Student: The target is a DUF3718 domain-containing protein from Photobacterium.

Target sequence: MKRWVAICLLAVLGTANASFAEDKAAYEDCVLQHVSLAENGTAANLMTNACHRLYIDNFMLSEKDQSYFQCLLEYLPPSKSTPVAMRIKSTCNSKHRSLFN

Starting minibinder: DESEKIRRILELMAEFLEEDMSSYQREEKEALLAYIERALEEGNVTKEVLVFVYQEVRSITDDNPTSLKKIREIKELIKAL

Modelled complex:
């Protein structure tokens, strides 16, 4: 089983009936596993926001938003510049979050 | 009643979109605003519409402190239903 899947399972348990401490732990694990791999500040900021939206600020988070943030965490780490990071953001957005689609 | 509360929350989200009508994602914001206005005109003020609108508004909202404060206020109103 892939390690990121195990972490996601812990986060899901945390969000089902999570205390604040469990949500914070899942967020911190997300940051340590994903944001630590970022190679530029824009990518790091986008990935930190993605972790926060997935594990902290997730009231009524839609399935398409969830897929969008997961797309960011998956593809942003190798980006080396703001233009590249913004292109990845735009691509994940187009792939997962069209209004009314 | 619950329908009037939902109507008021939808109106707050429409007001928020009008105030946040920057050039970034303007077309999406205009489309969402038109959707909300149509729902209000038709009396289609259901929880399903409310959830959809909140999800779309949250999706297109920037992470600046002023916008996030408005989103938090809206979230608390929805939770109070």
């Amino acid at each position: 089983m892939k390690r990121w899947v195990a972490i996601c399972l812990l986060a899901v348990l945390g969000t089902a009936n999570a205390s604040f401490a469990e949500d914070k732990a899942a967020y911190e694990d997300c940051v340590l596993q994903h944001v630590s791999l970022a190679e530029n500040g824009t990518a790091a900021n986008l990935m930190t926001n993605a972790c926060h939206r997935l594990y902290i600020d997730n009231f009524m988070l839609s399935e398409k938003d969830q897929s969008y943030f997961q797309c960011l965490l998956e593809y942003l780490p190798p980006s080396k510049s703001t233009p590249v990071a913004m292109r990845i953001k735009s691509t994940c957005n187009s792939k997962h979050r069209s209004l009314f689609n | 009643d619950e329908s009037e509360k939902i109507r008021r929350i939808l109106e707050l989200m429409a007001e928020f979109l009008e105030e946040d009508m920057s050039s970034y994602q303007r077309e999406e914001k205009e489309a969402l605003l038109a959707y909300i206005e149509r729902a209000l005109e038709e009396g289609n003020v259901t929880k399903e519409v409310l959830v959809f609108v909140y999800q779309e508004v949250r999706s297109i909202t920037d992470d600046n402190p002023t916008s996030l404060k408005k989103i938090r206020e809206i979230k608390e109103l929805i939770k109070a239903l």

All structures and binding effects here are predicted by computation, and none is measured.

What happens when the first step makes the swaps F52W and Q55N in the binder?

Tutor: Predicted affinity is far lower. Both residues sit in helix 3, where Phe52 rests against the target's Phe100, while Gln55 hydrogen-bonds to the backbone of target Met60 and touches target Ser62. The variant has no reliable placement. Tryptophan may be too bulky, or asparagine too short to reach that backbone, but this step cannot separate the two.

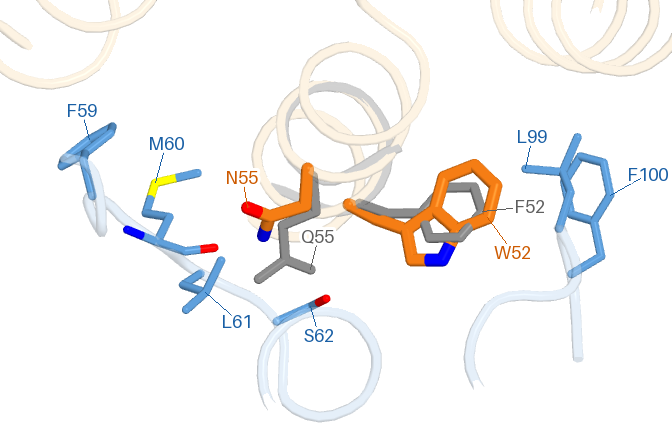
Q55N and F52W overlaid on the earlier pose near target Met60, Ser62 and Phe100, with old side chains gray, new ones orange and target residues blue. These views use one predicted model apiece and draw its polar contacts as dashes; the description keeps to bonds found in a majority of the models.

Student: What about S59W, also in helix 3?

Tutor: It gives much lower predicted affinity. The binder's Ser59 hydrogen-bonds to the target's Asp65 and Arg97, and with tryptophan no convincing pose emerges. A large ring probably cannot fit where a small hydroxyl meets these charged groups.

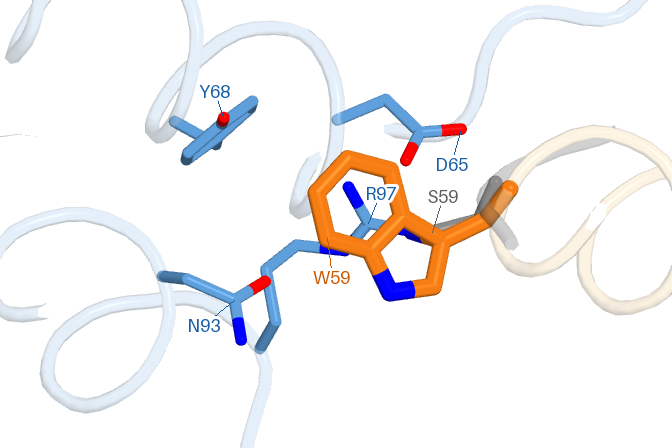
S59W beside target Asp65, Tyr68, Asn93 and Arg97.

Student: And Y24F together with F52V?

Tutor: Predicted affinity is about the same, so the start remains the running best. The binder's Tyr24, in a loop, only grazes target Lys89, and phenylalanine there makes no lasting contact. Val52 still leans on target Phe100, which suggests that an aromatic ring is optional at binder position 52.

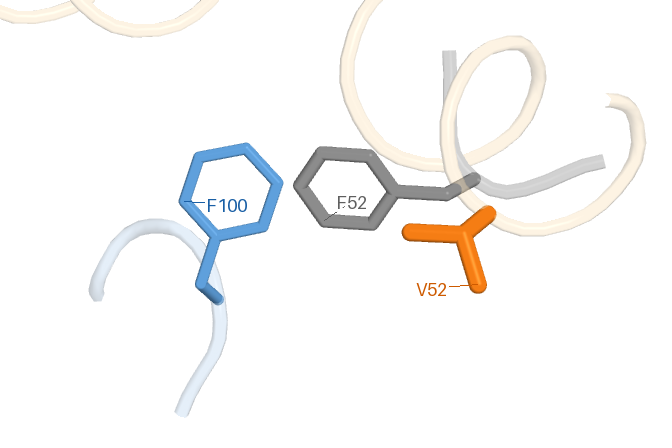
F52V beside target Phe100.

Student: How do V51I and E56D fare?

Tutor: Together they leave predicted affinity far lower, with no dependable pose. In binder helix 3, Val51 sits against target Met60, and Glu56 forms a salt bridge with target Lys64 while touching target Leu99. Aspartate keeps the charge but shortens its reach, and isoleucine adds bulk. Either could be responsible.

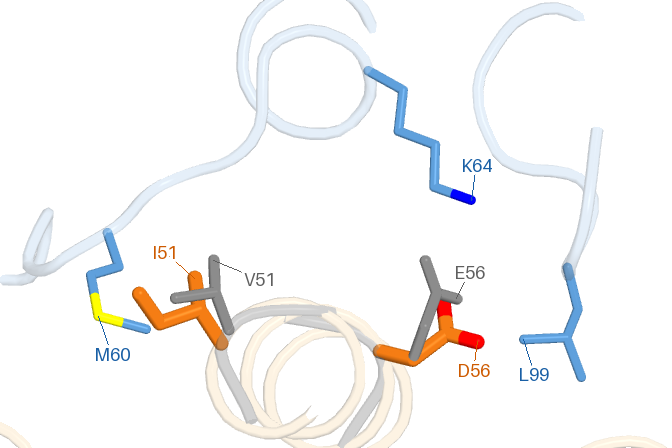
E56D and V51I overlaid on the earlier pose near target Met60, Lys64 and Leu99.

Student: What does Q55M do alone?

Tutor: Predicted affinity is much lower, and the binder's placement becomes uncertain. Methionine is roughly as long as glutamine but lacks its amide. The likely cost is the hydrogen bond to the backbone of target Met60, which a greasy side chain cannot replace.

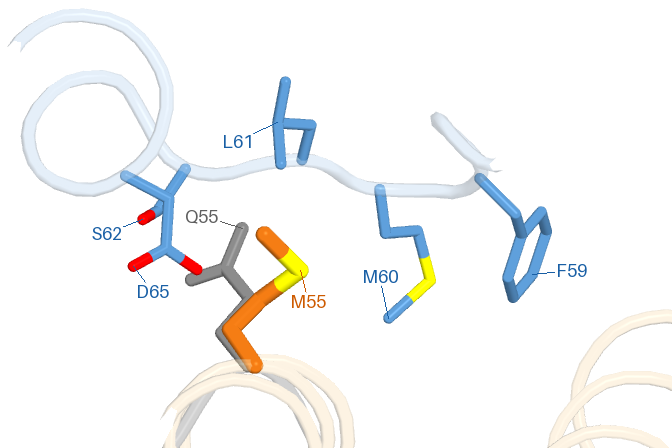
Q55M overlaid on the earlier pose near target Met60, Leu61 and Ser62.

Student: What comes of S59D?

Tutor: Far lower predicted affinity, again without a trustworthy pose. Aspartate might seem a good partner for target Arg97, but the serine it replaces also bonds to target Asp65, so the swap would bring negative charges together. With the tryptophan result, this suggests the site suits something small and uncharged.

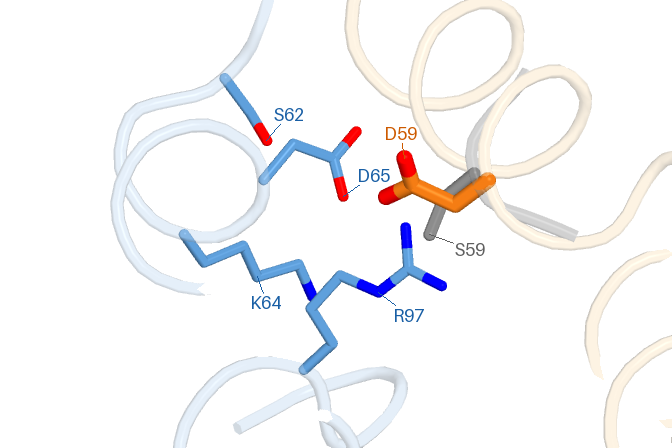
S59D overlaid on the earlier pose near target Lys64, Asp65 and Arg97.

Student: Next is R58V, in the same helix.

Tutor: Predicted affinity ends up much lower. The binder's Arg58 forms a salt bridge with target Asp57 and lies against target Arg53, despite their like charges. Valine only brushes target Arg53 and Asp65, the binder shifts, and its Ser59 loses a hydrogen bond to target Arg97. Arginine's reach and salt bridge appear to outweigh the nearby repulsion.

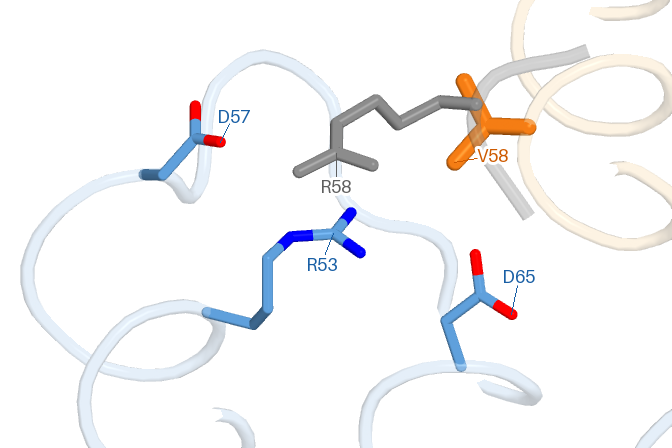
R58V beside target Arg53, Asp57 and Asp65.

Student: And F52Y?

Tutor: Predicted affinity is essentially unchanged. The added hydroxyl makes the ring more polar, and binder Tyr52 has no steady contact with target Phe100. Since that loss costs so little, this position seems to contribute only modestly.

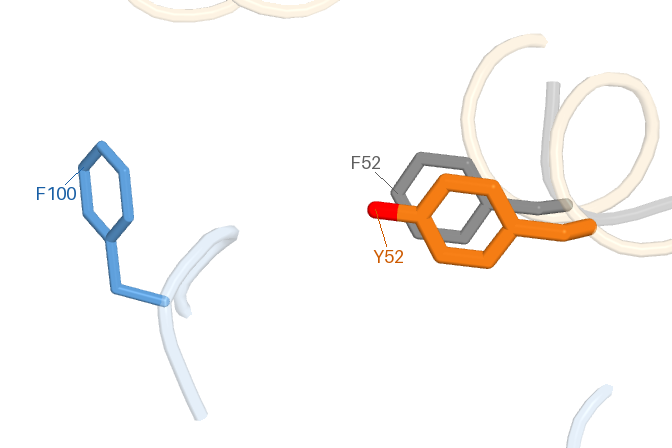
F52Y beside target Phe100.

Student: What if Y24F is paired with Q55H?

Tutor: That pair has far lower predicted affinity and no credible pose. Y24F was tolerated alongside F52V, so suspicion falls on the binder's His55. Histidine can form hydrogen bonds, but its rigid ring may not meet the backbone of target Met60 as glutamine's flexible arm does.

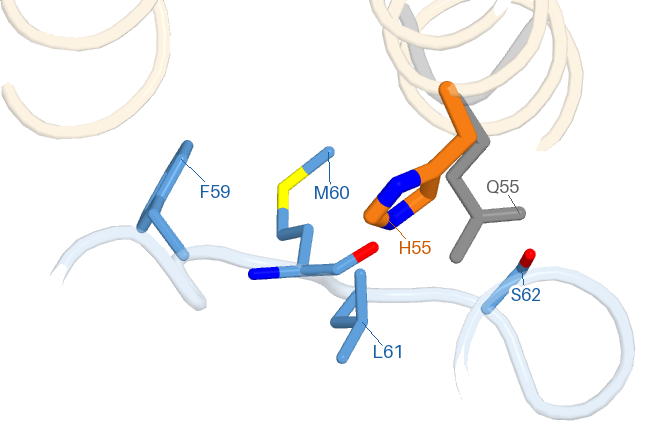
Q55H overlaid on the earlier pose near target Met60, Leu61 and Ser62.

Student: How about R58Y with I78W?

Tutor: Predicted affinity is far lower, and the complex cannot be placed with confidence. Tyrosine gives up the charge that pairs binder Arg58 with target Asp57. Binder Ile78, in helix 4, nestles against target Phe59 and Met60, where tryptophan could cause crowding. The share of each swap is unknown.

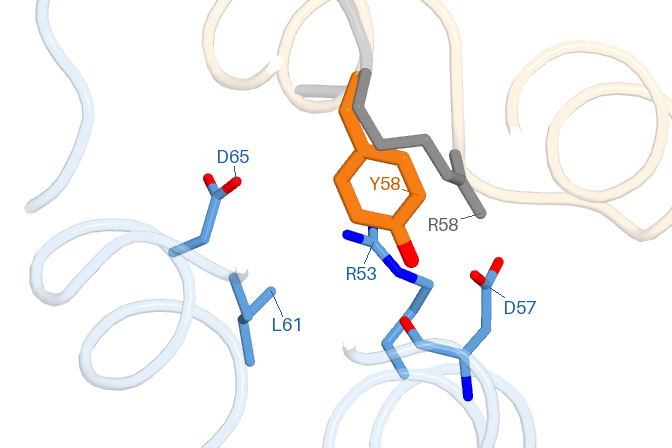
R58Y overlaid on the earlier pose near target Arg53, Asp57 and Asp65.

Student: What does A31L do in helix 2?

Tutor: It leaves predicted affinity about level. The binder's Ala31 scarcely reaches target Leu99 and Phe100, whereas leucine settles against Leu99. However, binder Ser59 loses its backbone hydrogen bond to target Arg97, so gain and loss may cancel. The running best is still the start.

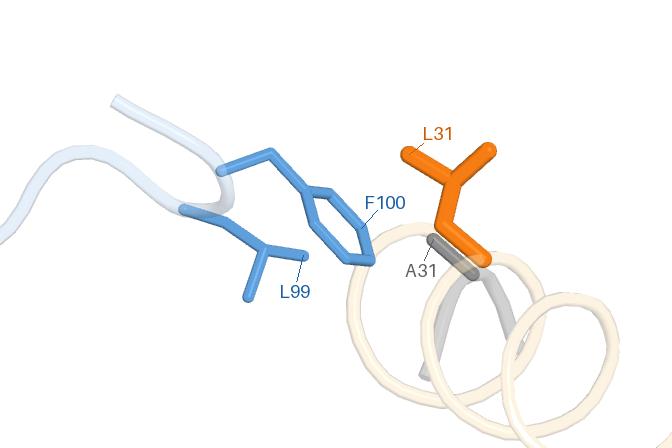
A31L beside target Leu99 and Phe100.

Student: And E28D with R38K?

Tutor: Predicted affinity is higher, and this becomes the running best. Both swaps are in binder helix 2 and preserve charge. Glu28 only skims target Leu99, while the shorter Asp28 sits against it. Neither arginine nor lysine at binder position 38 holds a target contact. The closer fit at 28 is a plausible cause, though neither swap is isolated.

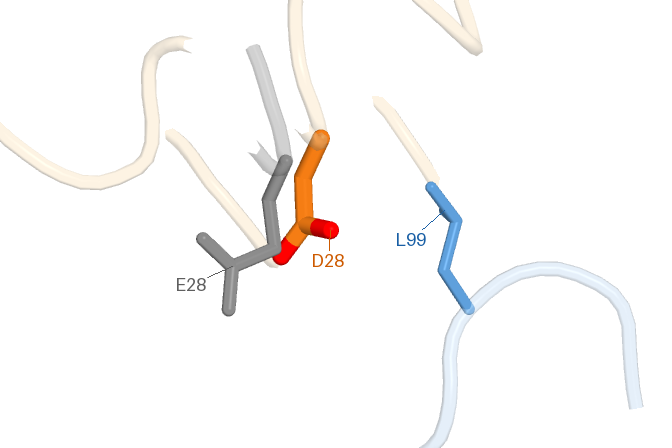
E28D beside target Leu99.

Student: On that design, what does L68Q do?

Tutor: Predicted affinity is higher again, so the swap joins the running best. Binder position 68, in helix 4, has no steady target contact with either side chain. Elsewhere, binder Asp62 gains salt bridges to target Arg53 and Arg97, and binder Asp63 gains one to target Lys89, while binder Arg58 stops resting on Arg53. Glutamine may influence how that acidic loop sits, but the contacts do not show how.

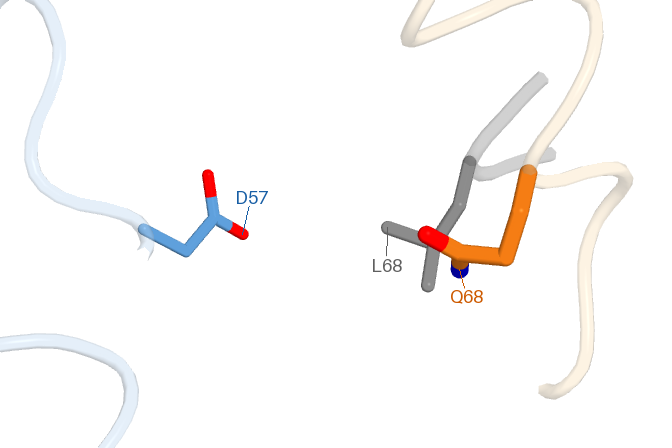
L68Q with target Asp57.

Student: What about Y24E?

Tutor: There is no real change in predicted affinity, and the swap is not kept. Neither tyrosine nor glutamate at this binder loop position engages the target steadily. Binder Glu56 loses a hydrogen bond to the backbone of target Phe100, and binder Ile78 loses touch with target Met60, apparently at little cost.

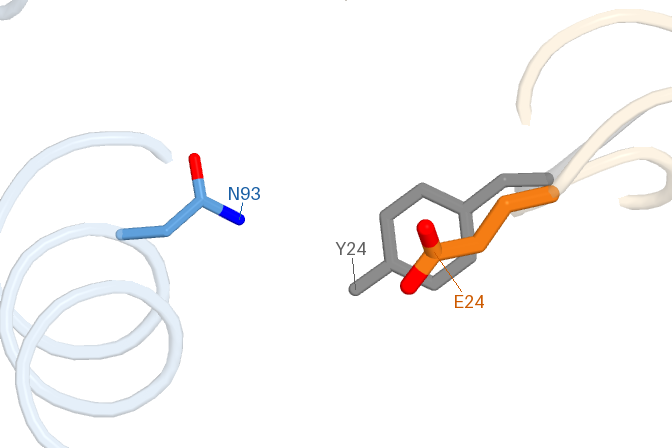
Y24E with target Asn93.

Student: And its neighbor, with Q25R?

Tutor: This gives higher predicted affinity and a new running best. The binder's Gln25 just grazes target Asn93, but arginine hydrogen-bonds to the backbone of target Arg97, which plausibly outweighs their like charges. Binder Tyr24 now bonds to Asn93, binder Glu56 gains contact with target Leu99, and binder Ser59 rests against Arg97.

There are losses too: binder Tyr54 leaves target Phe59, binder Ser59 drops its bond to target Asp65, and binder Asp62 parts from target Arg53. The benefit may come from the rearrangement as a whole.

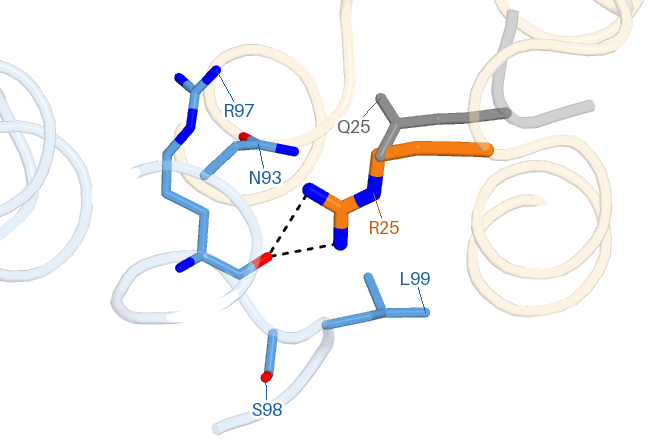
Q25R beside target Asn93, Arg97, Ser98 and Leu99.

Student: How do E56Q and D63S compare with that?

Tutor: Predicted affinity is lower, so both are dropped. Binder Gln56 still touches target Leu99, but lacks glutamate's salt bridge to target Lys64 and its hydrogen bond to the backbone of target Phe100. Binder Asp63, in a loop, has only a faint contact with target Asn49, and serine has none that lasts.

Other contacts reshuffle: binder Tyr54 regains target Phe59, while binder Leu32 leaves target Phe100 and binder Asp62 loses a salt bridge to target Lys89. The missing charge at 56 is a reasonable suspect, but both swaps remove an acid.

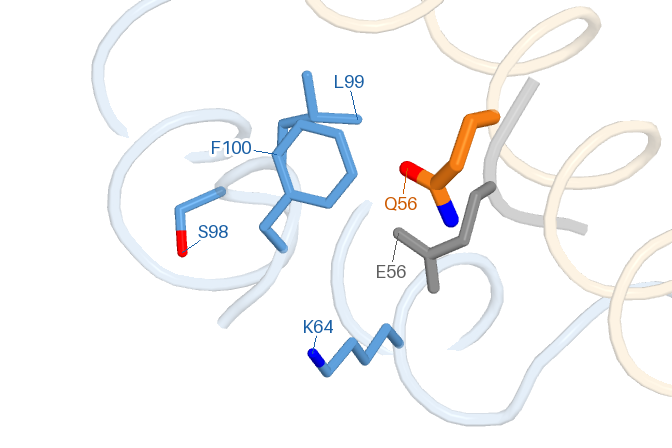
E56Q beside target Lys64, Leu99 and Phe100.

Student: What happens with V51A and D62K?

Tutor: Predicted affinity is much lower, with no secure pose. Alanine offers less surface to target Met60 than the binder's Val51 does. Lysine at binder position 62 turns a salt bridge with target Lys89 into a likely repulsion. Either or both could explain it.

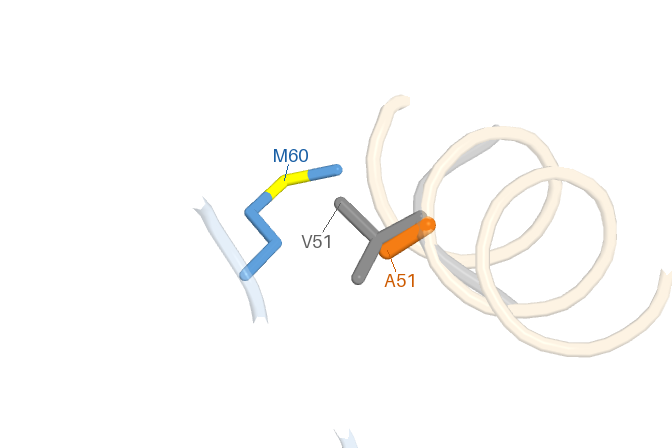
V51A overlaid on the earlier pose near target Met60.

Student: And Y24Q with S59D?

Tutor: They give far lower predicted affinity and no reliable placement. In the running best, binder Tyr24 hydrogen-bonds to target Asn93, and binder Ser59 lies against target Arg97 with a backbone hydrogen bond. S59D was very costly alone in the starting design, so it probably accounts for much of this, though Y24Q may contribute.

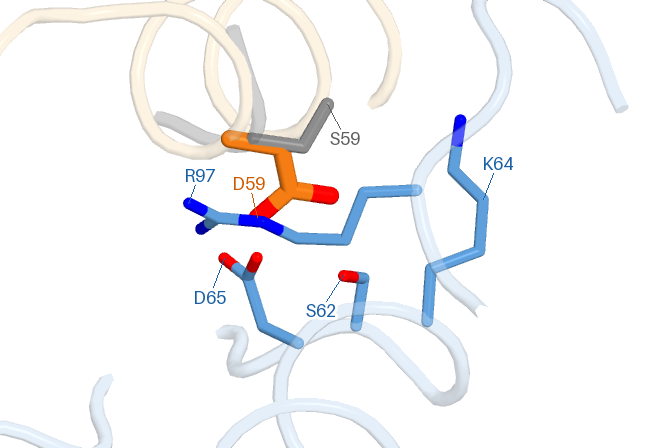
S59D overlaid on the earlier pose near target Lys64, Asp65 and Arg97.

Student: Which design is best overall?

Tutor: The one carrying Q25R, E28D, R38K and L68Q. Its predicted affinity is far higher than the start's, and its interface is modelled with confidence.

Final sequence: DESEKIRRILELMAEFLEEDMSSYRREDKEALLAYIEKALEEGNVTKEVLVFVYQEVRSITDDNPTSQKKIREIKELIKAL

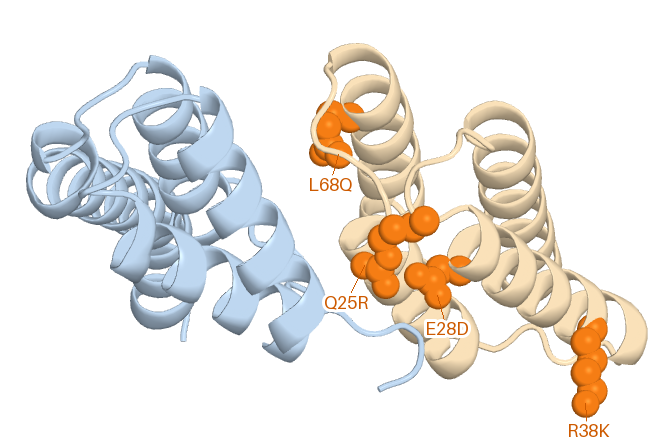
The whole final complex, with the target pale blue, the binder pale orange and side chains that differ from the start as orange spheres.

Student: So what does this target want from a binder?

Tutor: The predictions favor hydrophobic cover for two patches on the target's loops. Target Phe59 and Met60 are met by binder Val51, Tyr54, Ile78 and the long side chains of Lys75 and Lys79. Target Leu99 and Phe100 are met by binder Asp28, Leu32, Tyr35, Phe52 and Glu56, with some freedom at position 52.

The clearest preferences are polar and lie in binder helix 3: glutamine at 55 for the backbone of target Met60, arginine at 58 for target Asp57, and a small, neutral serine at 59 beside target Arg97. Paired swaps also suggest keeping binder Glu56 for target Lys64 and binder Asp62 for target Lys89.

Around that core, the predictions favor an arginine at binder position 25 that reaches the target's backbone, glutamine at 68 away from the interface, and Asp28 with Lys38 as a pair. They disfavor bulk or negative charge at binder position 59, losing the glutamine at 55, and removing the charge at 58.